# Minibinder mutations against a Devosiaceae DUF2147 protein

The target is a DUF2147 domain-containing protein from Devosiaceae. Its site is a largely nonpolar surface of strands and neighbouring loops, with a few charged side chains.

Target sequence: MRLSPVRHFSTVAALTMGSFAAEAAAQAPVEGTWRTQLDAHITISACPEGYCGEISKIVIPDHILATPEGQAAQDIPLDAMTDMNNEDPGLRNRPILGLQILTVAPTDEAHIYDGEIYNPEDGKTYSGYLEVLGPDALRLNGCVMFNVICRGEAWERVEEAEGQQ

Starting binder, 79 residues: HHHRFHFFFGEFADYFEEVTEILTEKMKELGLENLTEEQKKELVEMMKEAEANSDEDEDDDVELFLRVLVRLGRRLRRR

The two are predicted to dock like this:
Amino acid sequence: MRLSPVRHFSTVAALTMGSFAAEAAAQAPVEGTWRTQLDAHITISACPEGYCGEISKIVIPDHILATPEGQAAQDIPLDAMTDMNNEDPGLRNRPILGLQILTVAPTDEAHIYDGEIYNPEDGKTYSGYLEVLGPDALRLNGCVMFNVICRGEAWERVEEAEGQQ
Amino acid sequence: HHHRFHFFFGEFADYFEEVTEILTEKMKELGLENLTEEQKKELVEMMKEAEANSDEDEDDDVELFLRVLVRLGRRLRRR
């Protein structure tokens, strides 16, 4: 008899009971929806690599709409915008909305999460880190030159579920 | 120069591209374009030391990095 005899990683699940309890009791400070300096939203949640962020809202600010690029973008539904600047031609048709642009993992410092940041606006990936500034504030830092030259911007938590409190 | 579409990192993307181009070219001039992993660690540690000893009002990180690159080049040539 050829059962799938994997005794089911049930015994593995038992070994990770403490891990399950930790996961159920802890939500990382970086999780949630965050507003960028340009009013886009990035939603960060747990993923296999640690914590992953995706673009969950796109806003074209008025000063960008005044440019030729912004005028052209007015006629494109936001959910039809694509990753057109990606260096890999096979990835250029994927939607911007829902695009994973951030992957970070905890470090020895509780308020620092190290990782990578993809910027679809230039098609480049930067190493960098998230800083937890408080319960409702992060700083996203991108780095070049072996992470010795960094620049960052503050993000604010979006309180989308306030009606539930 | 046209403004780009920016969702985040807007102004910094142009800055990072310019800085990377300038500093990468300087590294080539100094013979530092093919650093080993140990040499990269040495560079990062030298930069940390330079930042710890710098006056924030007088030096920025790009200027410090340029000085560290010159110093690393001299150190490696002596080996």
């Amino acid at each position: 008899m050829r059962l799938s005899p994997v005794r089911h990683f049930s015994t593995v699940a038992a070994l990770t009971m403490g891990s399950f309890a930790a996961e159920a009791a802890a939500q990382a400070p970086v999780e949630g929806t965050w507003r960028t300096q340009l009013d886009a939203h990035i939603t960060i949640s747990a993923c296999p690599e640690g914590y992953c962020g995706e673009i969950s809202k796109i806003v074209i600010p008025d000063h960008i709409l005044a440019t030729p690029e912004g005028q052209a973008a007015q006629d494109i539904p936001l959910d039809a915008m694509t990753d057109m600047n990606n260096e890999d031609p096979g990835l250029r048709n994927r939607p911007i909305l829902g695009l994973q642009i951030l992957t970070v993992a905890p470090t020895d410092e509780a308020h620092i999460y190290d990782g990578e940041i993809y910027n679809p606006e230039d098609g480049k990936t930067y190493s960098g880190y998230l800083e937890v500034l408080g319960p409702d504030a992060l700083r996203l830092n991108g780095c070049v030159m072996f992470n010795v030259i960094c620049r960052g911007e503050a993000w604010e938590r979006v309180e989308e579920a306030e009606g539930q409190q | 120069h046209h403004h780009r579409f920016h969702f985040f990192f807007g102004e910094f993307a142009d800055y990072f591209e310019e800085v990377t181009e300038i500093l990468t070219e300087k590294m080539k001039e100094l013979g530092l374009e093919n650093l080993t992993e140990e040499q990269k660690k040495e560079l990062v540690e030298m930069m940390k030391e330079a930042e710890a000893n710098s006056d924030e009002d007088e030096d920025d990180d790009v200027e410090l990095f340029l000085r560290v690159l010159v110093r690393l080049g001299r150190r490696l040539r002596r080996r």

The binder's phenylalanine-rich N-terminal loop lies against target residues including I58, I117 and L140, while its three helices meet the target stretch from V144 to R151. All structures and changes in binding described here come from computation, not experiment.

1. Y15A/V44A is predicted to bind worse than the starting design. In binder helix 1, Y15 lies against target R151 and hydrogen-bonds to it, and alanine does neither. In helix 2, A44 only grazes target V148, which valine covers. Either loss could be responsible, and both mutations are dropped.

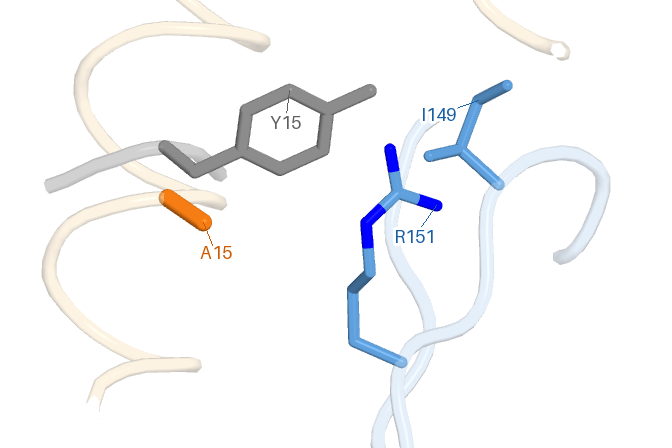
Y15A beside target I149 and R151, with the old side chain gray, the new one orange and target residues blue. Each close-up shows one of several predicted models, with close polar atoms joined by dashes; the text counts only contacts that most of the models share.

2. F16L improves predicted binding. Leucine at this helix 1 position meets the same target residues as phenylalanine: Y126, G142, V144 and R151. The smaller side chain may fit there more easily, and the binder's N-terminal loop also shifts, bringing F7 to target I60 and F8 to target I55. This candidate becomes the best design so far.

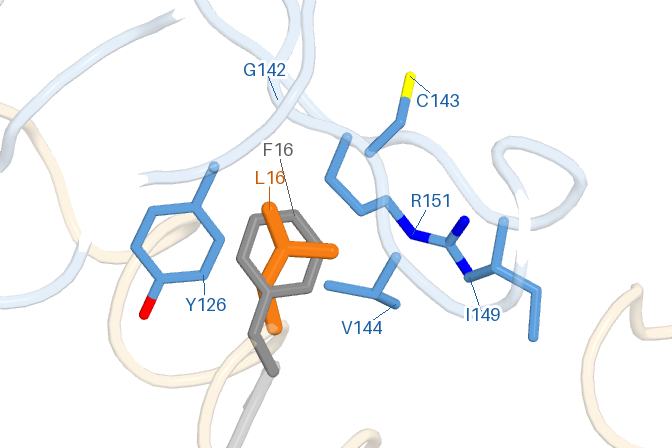
F16L among target Y126, G142, V144 and R151.

3. R4G/E51L leaves predicted binding about the same. Glycine gives up the loop arginine's hydrogen bond to the target E121 backbone and its contact with D122, which suggests these are dispensable. Binder position 51, in helix 2, only skims target V148 with either side chain. Neither mutation is kept.

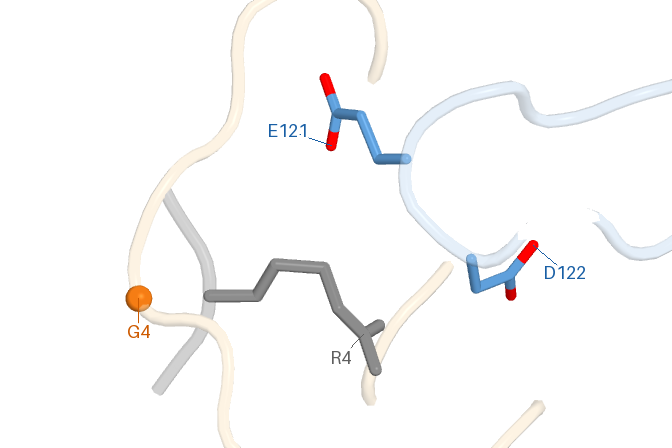
R4G near target E121 and D122.

4. Y15F makes no appreciable difference to predicted binding. Phenylalanine still rests on target R151 but cannot hydrogen-bond to it, so the ring probably matters more than the hydroxyl. Tyrosine stays.

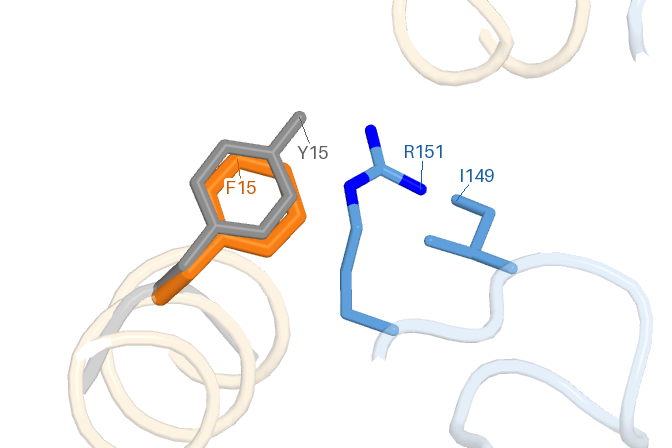
Y15F beside target I149 and R151.

5. F5Y/L16F is predicted to bind worse than the best design so far. Binder loop residue 5 moves from target I64, T67 and E69 to A73 and M81. Restored F16 keeps leucine's neighbours, but the loop contacts with target I60 and I55 that arrived in candidate 2 disappear. This fits a preference for leucine, although F5Y may contribute. The pair is discarded.

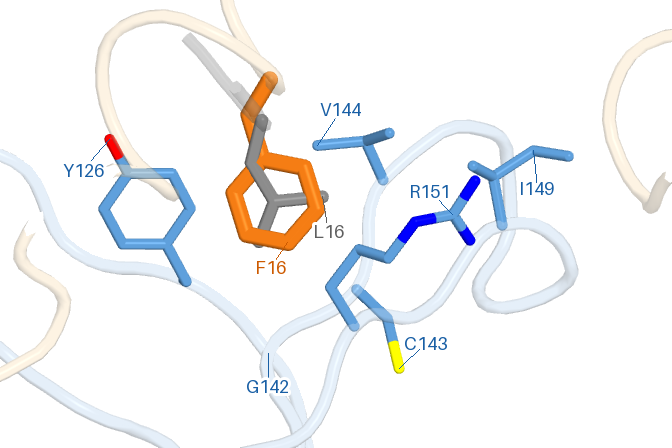
L16F among target Y126, G142, V144 and R151.

6. With Y15D/L43W, predicted binding is far worse. Aspartate still touches target R151 but loses the hydrogen bond, despite its complementary charge. In helix 2, W43 keeps leucine's contact with target F146, while binder M27 and L35 lose theirs and V44 leaves target V148. The missing ring at 15 and crowding at 43 are both plausible causes, and neither mutation is retained.

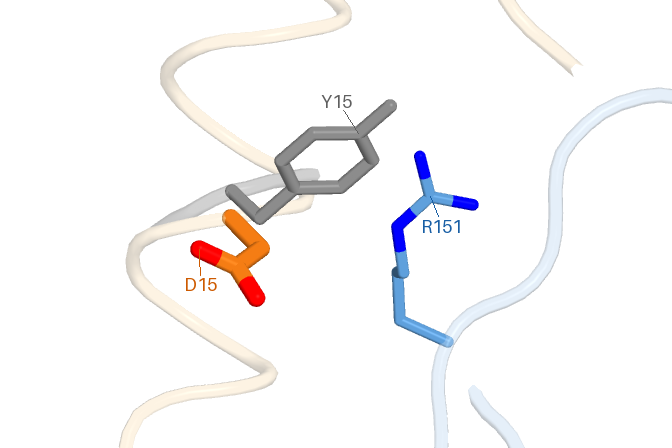
Y15D next to target R151.

7. G10K/D61F weakens predicted binding and is set aside. In the binder loop, K10 keeps the backbone hydrogen bond to target E153 and also reaches Q37 and L38. In helix 3, F61 forfeits aspartate's salt bridge with target R151 and most of its contact with I149. Binder Y15 also loses its hydrogen bond to R151. This candidate cannot separate the two mutations' effects.

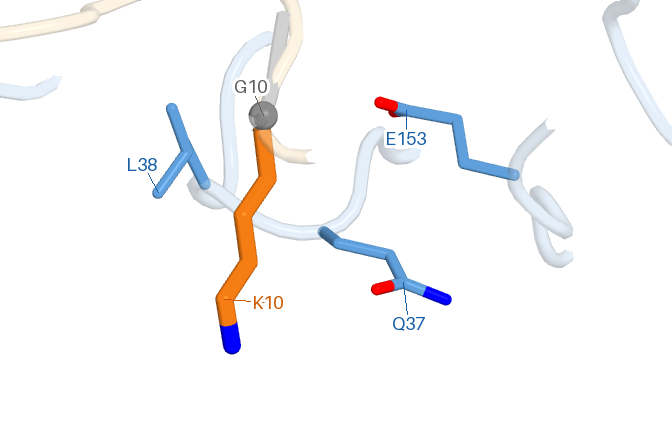
G10K with target Q37, L38 and E153.

8. R4H/R67E is predicted to bind about as well as the best design so far. Histidine stays against target D122 but lets go of E121, again suggesting that arginine is optional here. Binder position 67, in helix 3, makes no lasting target contact before or after. Neither mutation is carried forward.

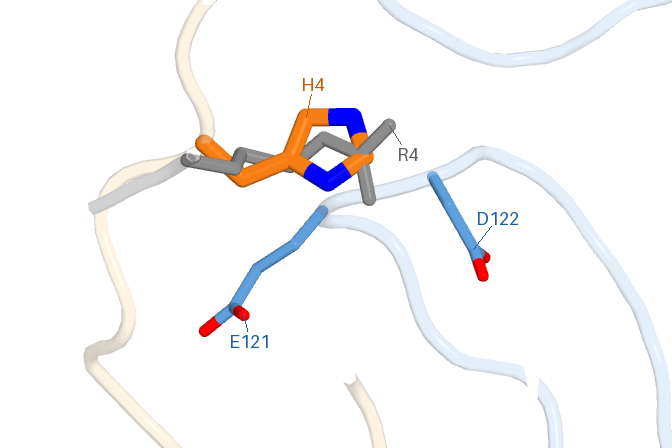
R4H near target E121 and D122.

9. Predicted binding worsens with K40Y/L43P, both in helix 2. Tyrosine adds target M145 to lysine's contact with F146, but proline loses leucine's hold on F146, and binder M27 and L35 also come away from that ring. Proline lacks a backbone amide hydrogen and may distort the helix. The pair is dropped.

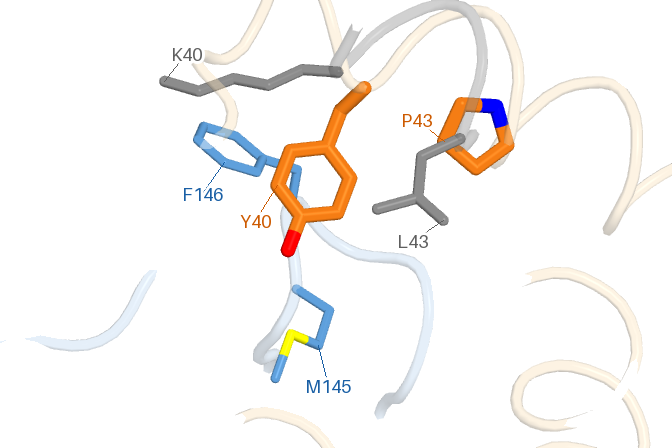
K40Y and L43P beside target M145 and F146.

10. R4E/F5S has little net effect on predicted binding. Glutamate abandons target E121 and D122, while serine gives up phenylalanine's contacts with target I64, T67 and E69 and merely brushes E121. This early part of the binder loop appears tolerant, though the mutations are not adopted.

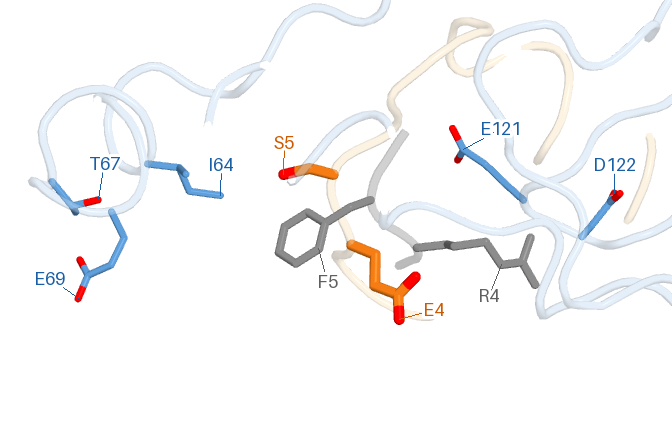
F5S and R4E with target I64, T67, E69, E121 and D122.

11. M27Y, in helix 1, is predicted to bind worse. Both side chains lie against target F146, so the contacts do not explain the difference. Flexible methionine may fit around that ring better than rigid tyrosine, and it stays.

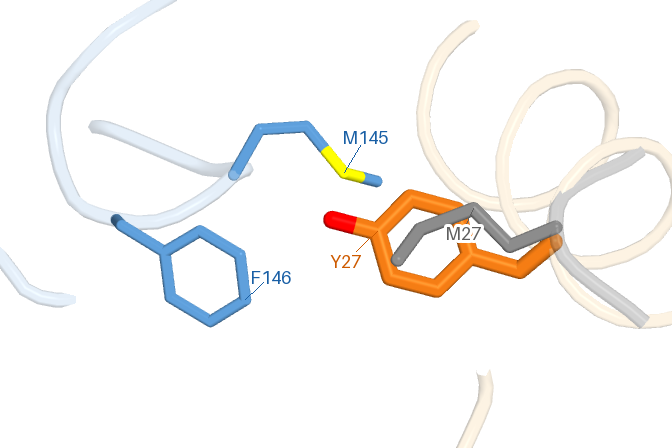
M27Y near target M145 and F146, with the old binder laid onto the new pose.

12. F7L/E17R is predicted to bind better. In the binder loop, L7 keeps the contact with target I60 and the backbone hydrogen bond to E121, but no longer reaches M81. In helix 1, E17 touches target K124 and sits close to the like-charged D122, whereas arginine only lightly meets D122 and Y126. Relief of repulsion is a plausible benefit, but neither mutation is tested alone. Both join F16L in the best design so far.

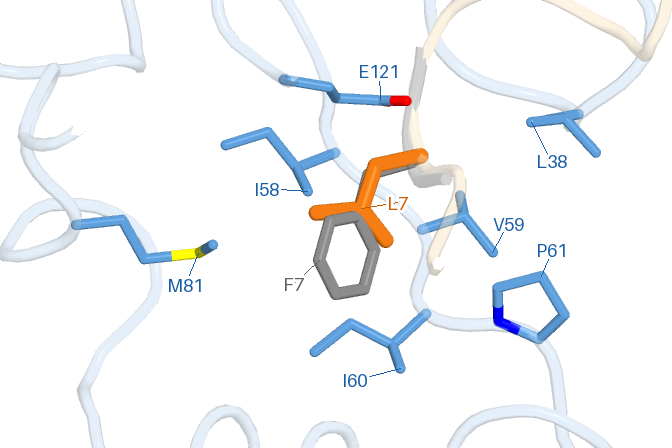
F7L among target residues including I60, M81 and E121.

13. G10K on its own makes predicted binding worse. The backbone hydrogen bond to target E153 survives and lysine adds a contact with Q37, but binder F12 leaves target G152, as in candidate 7. Glycine may permit a loop shape that seats the start of helix 1, and it is retained.

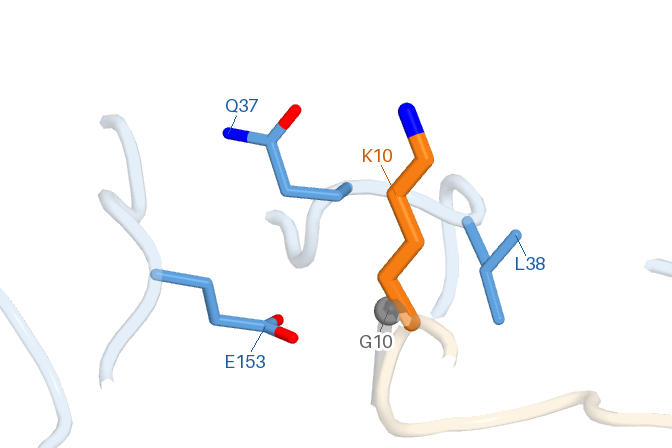
G10K with target Q37, L38 and E153.

14. For F9V/K40W, the prediction is worse binding. Binder F9 nestles against target I117, N119, L140 and W155, a patch that the shorter valine hardly reaches. W40 keeps target F146 and adds M145, but binder M27, L35 and L43 all lose F146, perhaps displaced by the large ring. Either disruption could account for the result, and neither mutation is kept.

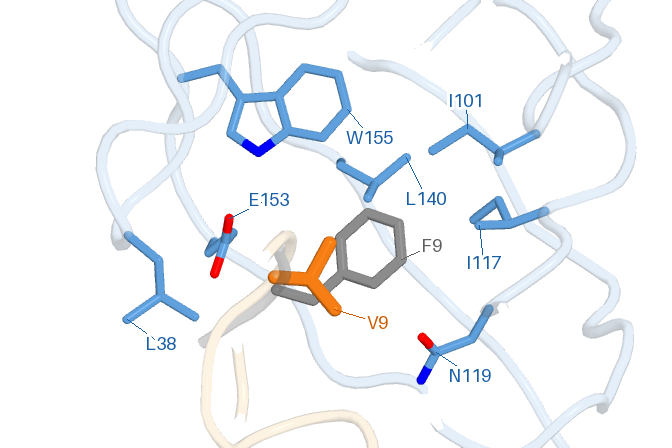
F9V among target residues including I117, N119, L140 and W155.

15. Predicted binding is essentially unchanged by F8I/L66A. Isoleucine preserves the loop's backbone hydrogen bonds to target T36 and E121 and its packing against I55 and I58, while losing I96 and P120. A ring thus seems unnecessary here. Binder position 66, in helix 3, has no stable target contact in either form. The best design so far stands.

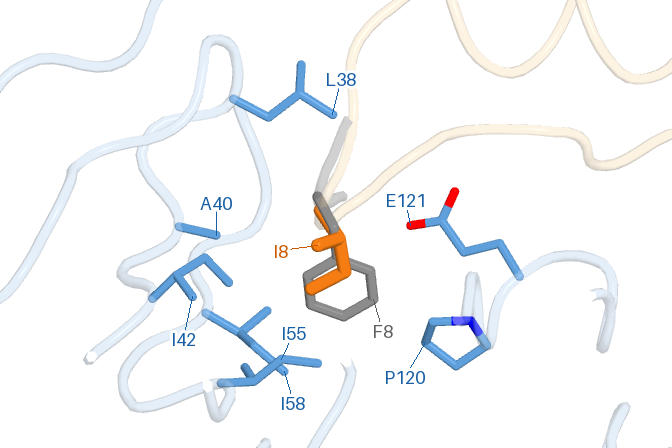
F8I among target residues including I55, I58, P120 and E121.

16. A13G is predicted to bind far worse and is discarded. Either residue makes only glancing contact with target N119, and binder L7 even gains target I58, so the contacts do not account for the drop. Glycine favors helices much less than alanine does and may destabilize helix 1.

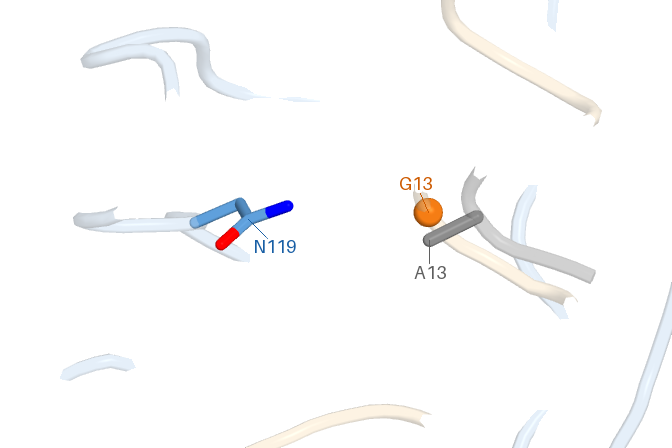
A13G near target N119.

The best design overall is candidate 12, which carries F7L/F16L/E17R. It is predicted to bind far better than the start, and its interface is modelled with confidence.

Final sequence: HHHRFHLFFGEFADYLREVTEILTEKMKELGLENLTEEQKKELVEMMKEAEANSDEDEDDDVELFLRVLVRLGRRLRRR

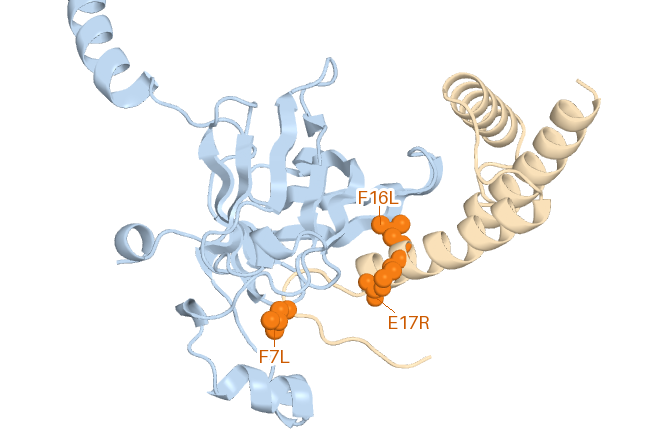
The final complex, with the target pale blue, the binder pale orange and side chains that differ from the start as orange spheres.

The predictions favor a binder loop whose backbone hydrogen-bonds to target T36, E121 and E153, with nonpolar side chains at binder positions 7 to 9. Aliphatic residues serve at 7 and 8, position 9 probably needs a large ring, and glycine is preferred to lysine at 10. Positions 4 and 5 appear more forgiving.

In helix 1, they favor alanine over glycine at 13, an aromatic ring at 15 against target R151, and leucine over phenylalanine at 16. Avoiding negative charge at 17, near target D122, may help, as may keeping the salt bridge from binder D61 to target R151.

Around target F146, the favored arrangement is binder M27, L35, K40 and L43 sharing the ring. Every candidate that puts an aromatic residue or proline into this cluster is predicted to bind worse, so these are best avoided, although only M27Y is tested alone.